# Design review: a minibinder for a Dyadobacter globin domain-containing protein

Target sequence: MTDRKILIIKTTWSYAISQPEITGEMFYEALFEIDPSLQAMFPRDMEQQVRKLTDMITYMVSRLQTMSEIQKDIDAMAIRHAGYGVQDAHYETVGKALLQVLEQRLEDQWDDEASQAWNDLYDMWATSMIKAAHQAR

Starting binder: MTSEELDELIEEVREMVEDLSESDNDVPEEAVEEILELAVKVLEQGSKEQKDDMLELLREFVDILKERGSEYADEVEEAYGKLVINHV

Predicted structure:
Amino acid sequence: MTDRKILIIKTTWSYAISQPEITGEMFYEALFEIDPSLQAMFPRDMEQQVRKLTDMITYMVSRLQTMSEIQKDIDAMAIRHAGYGVQDAHYETVGKALLQVLEQRLEDQWDDEASQAWNDLYDMWATSMIKAAHQAR
Amino acid sequence: MTSEELDELIEEVREMVEDLSESDNDVPEEAVEEILELAVKVLEQGSKEQKDDMLELLREFVDILKERGSEYADEVEEAYGKLVINHV
């Protein structure tokens, strides 16, 4: 990824999580609206789940310039989620929910350049995680 | 460690974080070191619920450190992020 795309992602993410509980709740609402069957895979108490999601994304975003240093942790996470029953198609649903929430939270700060940067980033993350899950089989 | 012993570590960290939240003082290095040491023990050995409780306490600790401009804020936030990604 280019330095410009990294700057856009860090800037837009910082704005999106100014109230992280709101963003995380919007994410899970979007996720379950797109595929209601996913709700059975998540705990009853979503408050902690919301925090873990936004903190995980924040950490991954903070390490965009040094992704090789955390790649083993990302791979291990992907392998664990495959064990929870996450399938390749679920990554597509997650991506749709994430981008939808970013667009809603950023409003007029969300433009074609931000959309392209986040799509590129999410495709990179999803491809890497799917590959890790398949190779562990 | 037994589940009861791990609950005691969680409560020790909770009390430390609550005491720190009620104080205006700089957070001392030994408090940072002790909280992180106890957190690692719980996160290595705890149940899913015990791990979730500890992560919540660490998030509160990061917030306190950032609010006060602590020199330890970056270190603890990095440690927290690494623990989160390893336990989601």

All structures and binding outcomes here are computed predictions, with no experiment behind them.

Round 1. Logged I85K. Predicted affinity for the target: greatly worsened. In the starting design, which serves as the first template, Ile85 on binder helix 4 lies against the target's Tyr59, Met60, Asp73, Ile74 and Met77, and makes a backbone hydrogen bond with its Arg80. The lysine variant cannot be placed reliably on the target, probably because burying a charge in this largely nonpolar patch is costly.

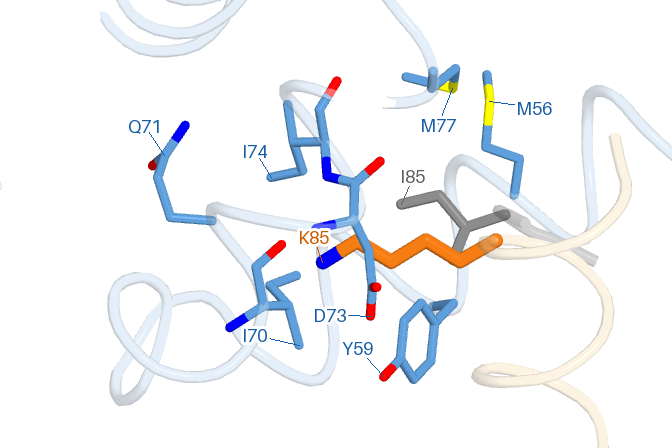
I85K laid onto the template's pose, with the old side chain gray, the new one orange and target residues, including Met56, Tyr59, Ile74 and Met77, blue. These views use one predicted model apiece and draw its polar contacts as dashes; a bond that most other predictions lack is treated as absent in the text.

Round 2. V84I is predicted to be about neutral for binding, relative to the template. Val84 on binder helix 4 rests against the target's Asp55 and Met56. Isoleucine keeps those neighbours and also reaches target Lys52. The site seems to have room for the extra carbon without rewarding it, and the template keeps valine.

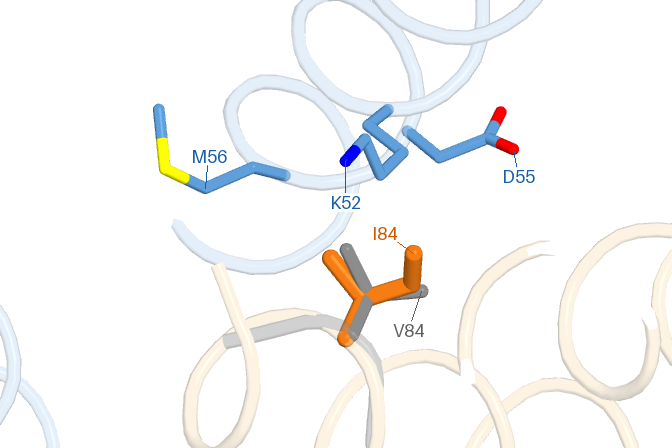
V84I with target Lys52, Asp55 and Met56.

Round 3. The modelled grip of the K82V variant loosens sharply. Lys82 on binder helix 4 only grazes the target's Tyr59 and Asp73, yet valine leaves the design without a dependable bound arrangement. Such light contacts do not explain so large a loss, though a longer-range attraction between lysine and Asp73 may contribute.

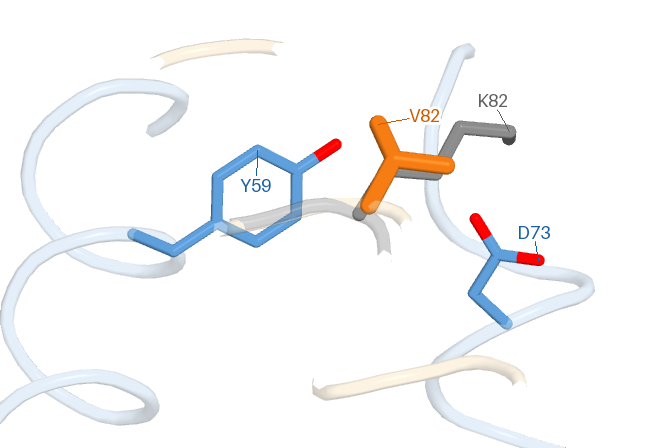
K82V laid onto the template's pose, beside target Tyr59 and Asp73.

Round 4. Logged R59V. Predicted affinity: worsened. Arg59 on binder helix 3 forms a salt bridge with target Asp55, whereas valine leans on target Arg51. Binder Val84 shifts from target Asp55 to Lys52, binder Asp52 gains a backbone hydrogen bond with target Gln48, and binder Lys82 settles against target Tyr59. These gains apparently fail to repay the lost charge pair.

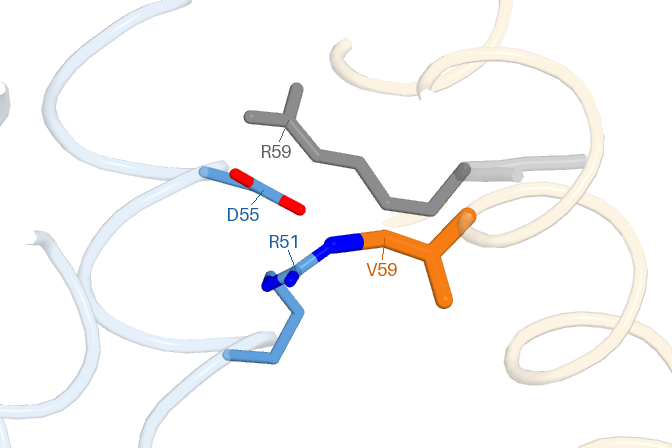
R59V with target Arg51 and Asp55.

Round 5. Y80M is expected to be strongly detrimental to binding. Tyr80 on binder helix 4 both lies against target Asp55 and hydrogen-bonds to it, while methionine hardly reaches it. The likely cause is that a flexible thioether supplies neither the ring's broad surface nor a hydroxyl to donate to the carboxylate.

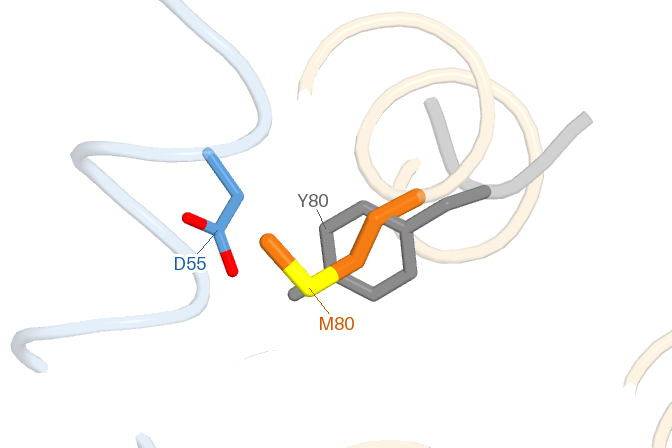
Y80M with target Asp55.

Round 6. The predicted grip of the R59M variant loosens. Methionine gives up the salt bridge to target Asp55 and rests on target Arg51, and binder Val84 again leaves Asp55. Elsewhere, binder Asp63 pairs with Arg51, binder Lys82 and Asn86 meet target Tyr59 and Asp73 respectively, and binder Lys48 escapes the like charge of target Lys52. Despite these favorable-looking shifts, a long side chain without the charge seems a poor substitute for arginine.

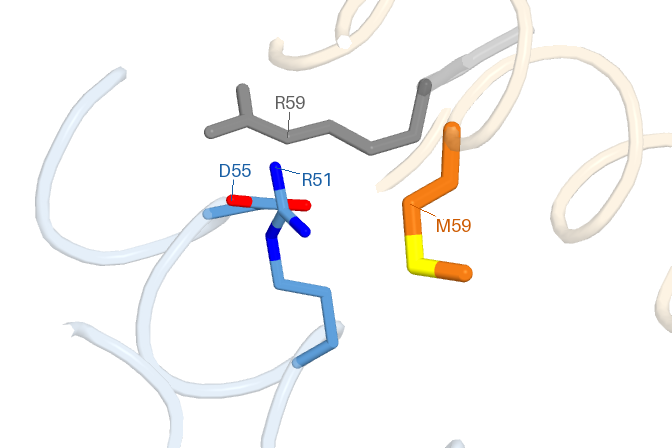
R59M with target Arg51 and Asp55.

Round 7. Logged R59W. Computed affinity: worsened. Tryptophan also trades the bridge to target Asp55 for contact with target Arg51, while binder Lys82 gains target Tyr59 and binder Val84 loses Asp55. Small, long and aromatic replacements fare alike, which points to the missing polar interaction more than to size.

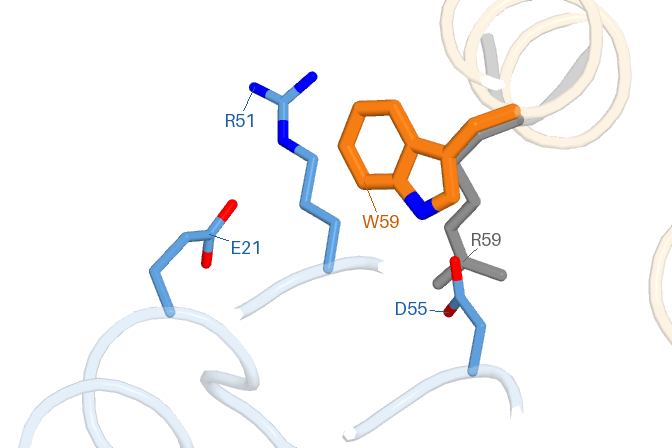
R59W with target Glu21, Arg51 and Asp55.

Round 8. R59D is predicted to be highly detrimental to binding. The arginine that paired with target Asp55 becomes an acid, and no trustworthy complex emerges. Replacing attraction with repulsion plausibly explains why this costs more than the uncharged replacements do. The template is still the starting design.

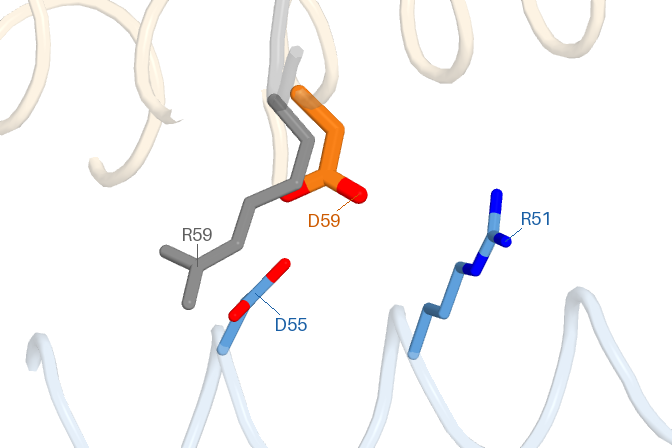
R59D with target Arg51 and Asp55.

Round 9. The modelled grip of the I85L variant tightens. Leucine keeps the target's Tyr59, Asp73 and Met77 and the backbone hydrogen bond with Arg80, and exchanges Met60 and Ile74 for Met56. Binder Lys82 now lies against target Tyr59, and binder Asn86 against target Asp73. Moving the side chain's branch one carbon outward preserves its nonpolar character and may let helix 4 seat more comfortably. I85L enters the template.

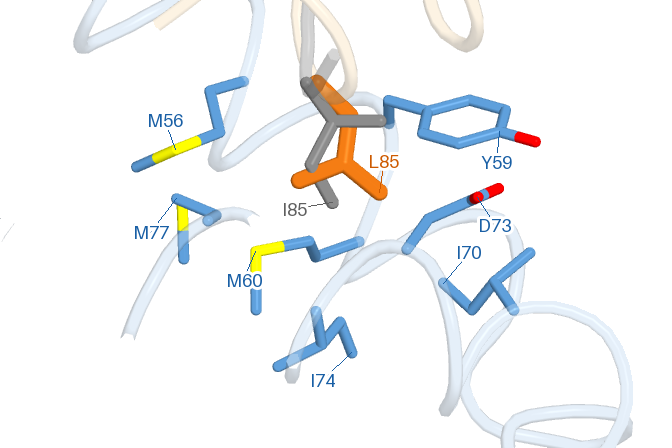
I85L with target Met56, Tyr59, Met60, Asp73, Ile74 and Met77.

Round 10. Logged K82I. Predicted affinity: worsened. Binder Lys82 rests on target Tyr59 in this template, and isoleucine touches both that ring and target Asp73. The added contact may be a liability, since it sets hydrocarbon beside a carboxylate while removing a positive charge from the neighbourhood.

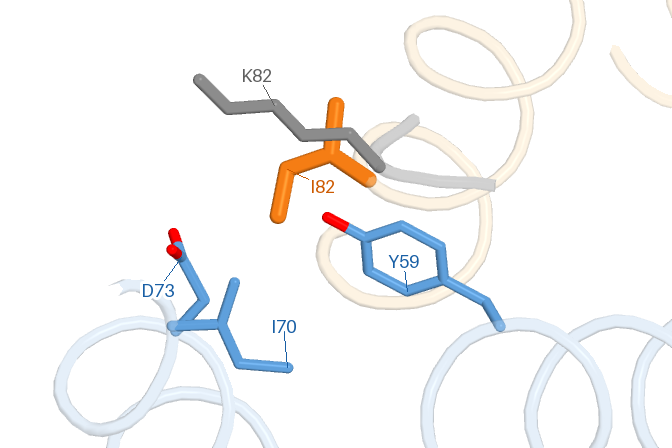
K82I with target Tyr59, Ile70 and Asp73.

Round 11. R59H is expected to be roughly neutral for binding. In the current template, binder Arg59 lies against the like-charged target Arg51 and lacks its earlier bridge to target Asp55. Histidine keeps the Arg51 contact, while binder Asn86 slips off target Asp73. With no bridge to lose, a polar and mostly uncharged ring may be an even trade. Arginine stays.

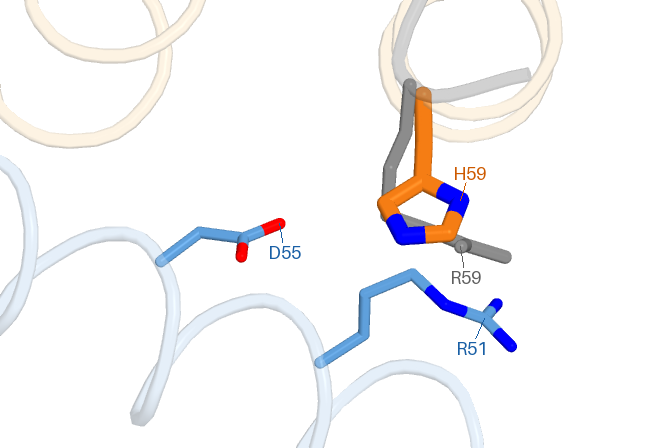
R59H with target Arg51 and Asp55.

Round 12. The computed grip of the G81I variant loosens severely. Gly81 on binder helix 4 just brushes target Tyr59, and with isoleucine the binder finds no convincing placement. Having no side chain probably lets the helix approach the target closely, leaving no room for a branched residue.

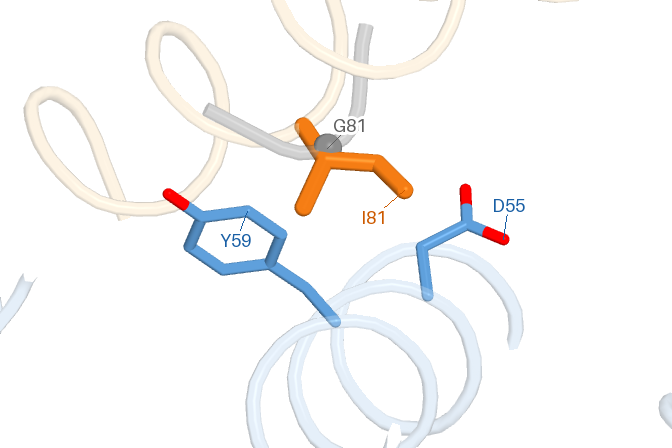
G81I with target Asp55 and Tyr59.

Round 13. Logged N86Y. Predicted affinity: much worsened. Asn86, near the end of binder helix 4, touches target Asp73 and makes a backbone hydrogen bond with target Arg80. Tyrosine does the same, so the contacts leave the drop unexplained. A compact polar side chain may simply fit better here.

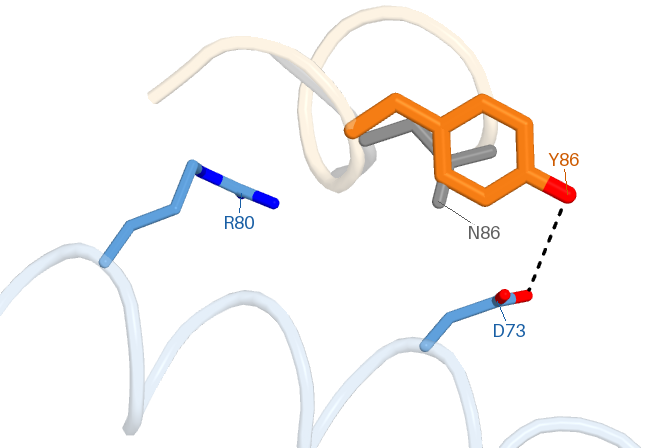
N86Y with target Asp73 and Arg80.

Round 14. E78D is predicted to be beneficial for binding. Either acid at this position on binder helix 4 forms a salt bridge with target Arg63, so no new contact accounts for the gain. Aspartate is one methylene shorter and may give up less freedom of movement in making the same pair. E78D joins I85L in the template.

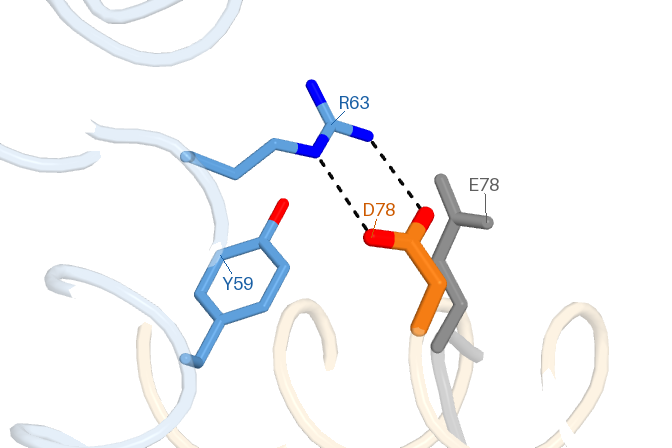
E78D with target Tyr59 and Arg63.

Round 15. The predicted grip of the K82F variant loosens greatly. Phenylalanine keeps lysine's contact with target Tyr59 and adds target Asp73. Binder Arg59 regains its bridge to target Asp55, while binder Val84 loses touch with target Lys52. Valine, isoleucine and phenylalanine all fall short at position 82, suggesting that lysine's charge or flexibility matters more than added nonpolar surface.

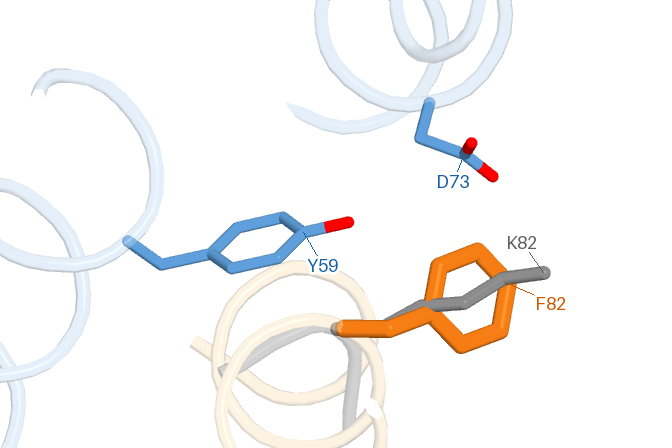
K82F with target Tyr59 and Asp73.

Round 16. Logged D78R. Modelled affinity: worsened. The salt bridge to target Arg63 disappears, and the new arginine only skims target Tyr59. Binder Asn86 also loses its backbone hydrogen bond with target Arg80. The result fits a need for negative charge opposite Arg63, and the template keeps Asp78.

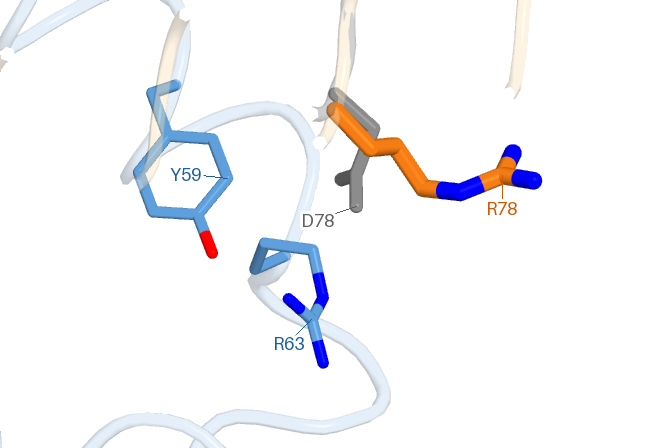
D78R with target Tyr59 and Arg63.

Round 17. D63S is expected to benefit binding. Neither aspartate nor serine at this position on binder helix 3 makes lasting contact with the target, so the effect appears indirect. Binder Arg59 recovers its salt bridge with target Asp55, and target Gln48 gains a backbone hydrogen bond with binder Asp52 and close contact with binder Glu56. An acid one helical turn from Arg59 may compete for that arginine, and serine would free it to face the target. D63S is carried into the template.

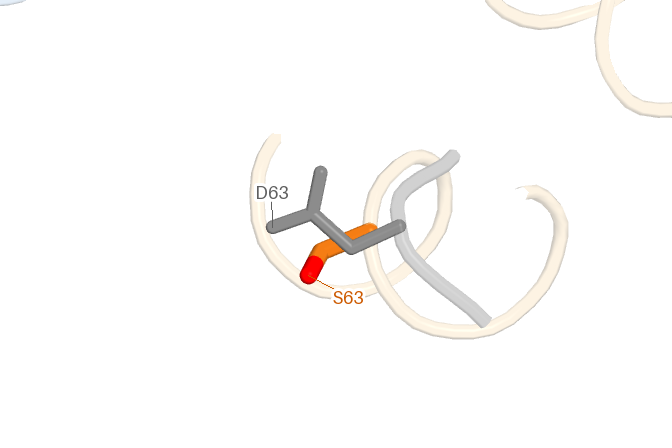
D63S, with no target residue close enough to be drawn.

Round 18. The modelled grip of the R59I variant loosens sharply. Isoleucine stays against target Arg51 and removes the like-charge pairing there, but it cannot bridge to target Asp55. Binder Glu56 also loses its packing against target Gln48. The change undoes part of what came with D63S, which may explain the size of the loss, and Arg59 is retained.

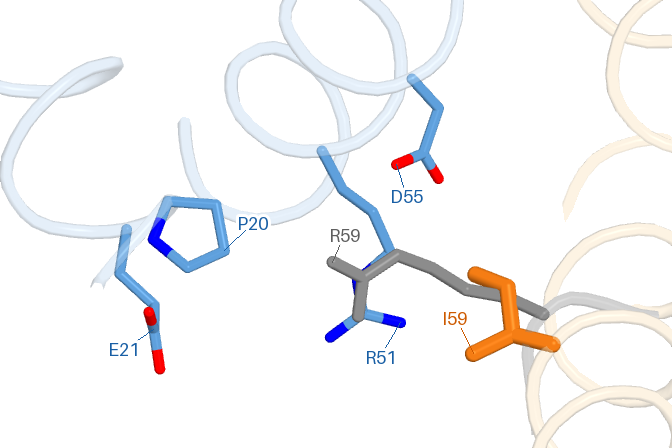
R59I with target Pro20, Glu21, Arg51 and Asp55.

The best design carries D63S, E78D and I85L. It is predicted to bind far better than the starting design, and its interface is modelled with confidence.

Final binder: MTSEELDELIEEVREMVEDLSESDNDVPEEAVEEILELAVKVLEQGSKEQKDDMLELLREFVSILKERGSEYADEVEDAYGKLVLNHV

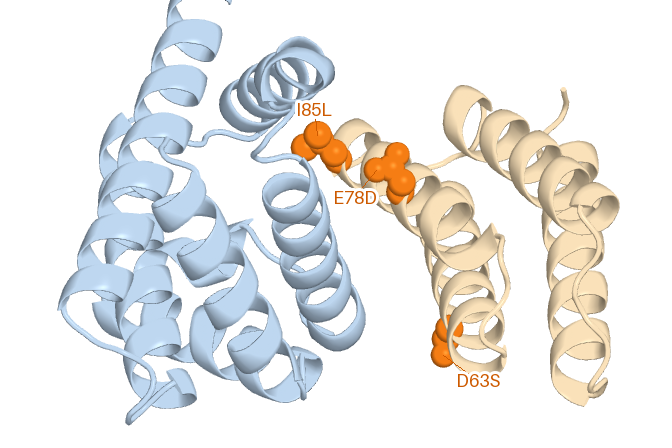
The whole final complex, with the target pale blue, the binder pale orange and the side chains that differ from the start as orange spheres.

The predictions favor a binder that combines nonpolar packing from helix 4 with well-matched charges. Binder position 85 calls for an aliphatic side chain against the target's Met56, Tyr59 and Met77, with leucine preferred to isoleucine. Position 84 accepts valine or isoleucine against target Met56. On the same helix, the favored residues are Tyr80 to hydrogen-bond with target Asp55, an acid at 78 (preferably aspartate) to pair with target Arg63, Lys82 beside target Tyr59 and Asn86 beside target Asp73.

On helix 3, the models favor Arg59 bridging to target Asp55, apparently helped by serine in place of an acid at binder position 63. Histidine matches arginine at 59 in a template where that bridge is already absent. Binder Asp52 and Glu56 pair with target Lys52 and Arg51 respectively, and the binder's terminal Val88 rests on target Lys52, Met77 and His81, though no change tests these positions.

The changes predicted to weaken binding, and so best avoided, are lysine at binder position 85, bulk in place of Gly81 or Asn86, methionine for Tyr80, hydrophobic replacements at 59 or 82, and charge reversal at 59 or 78.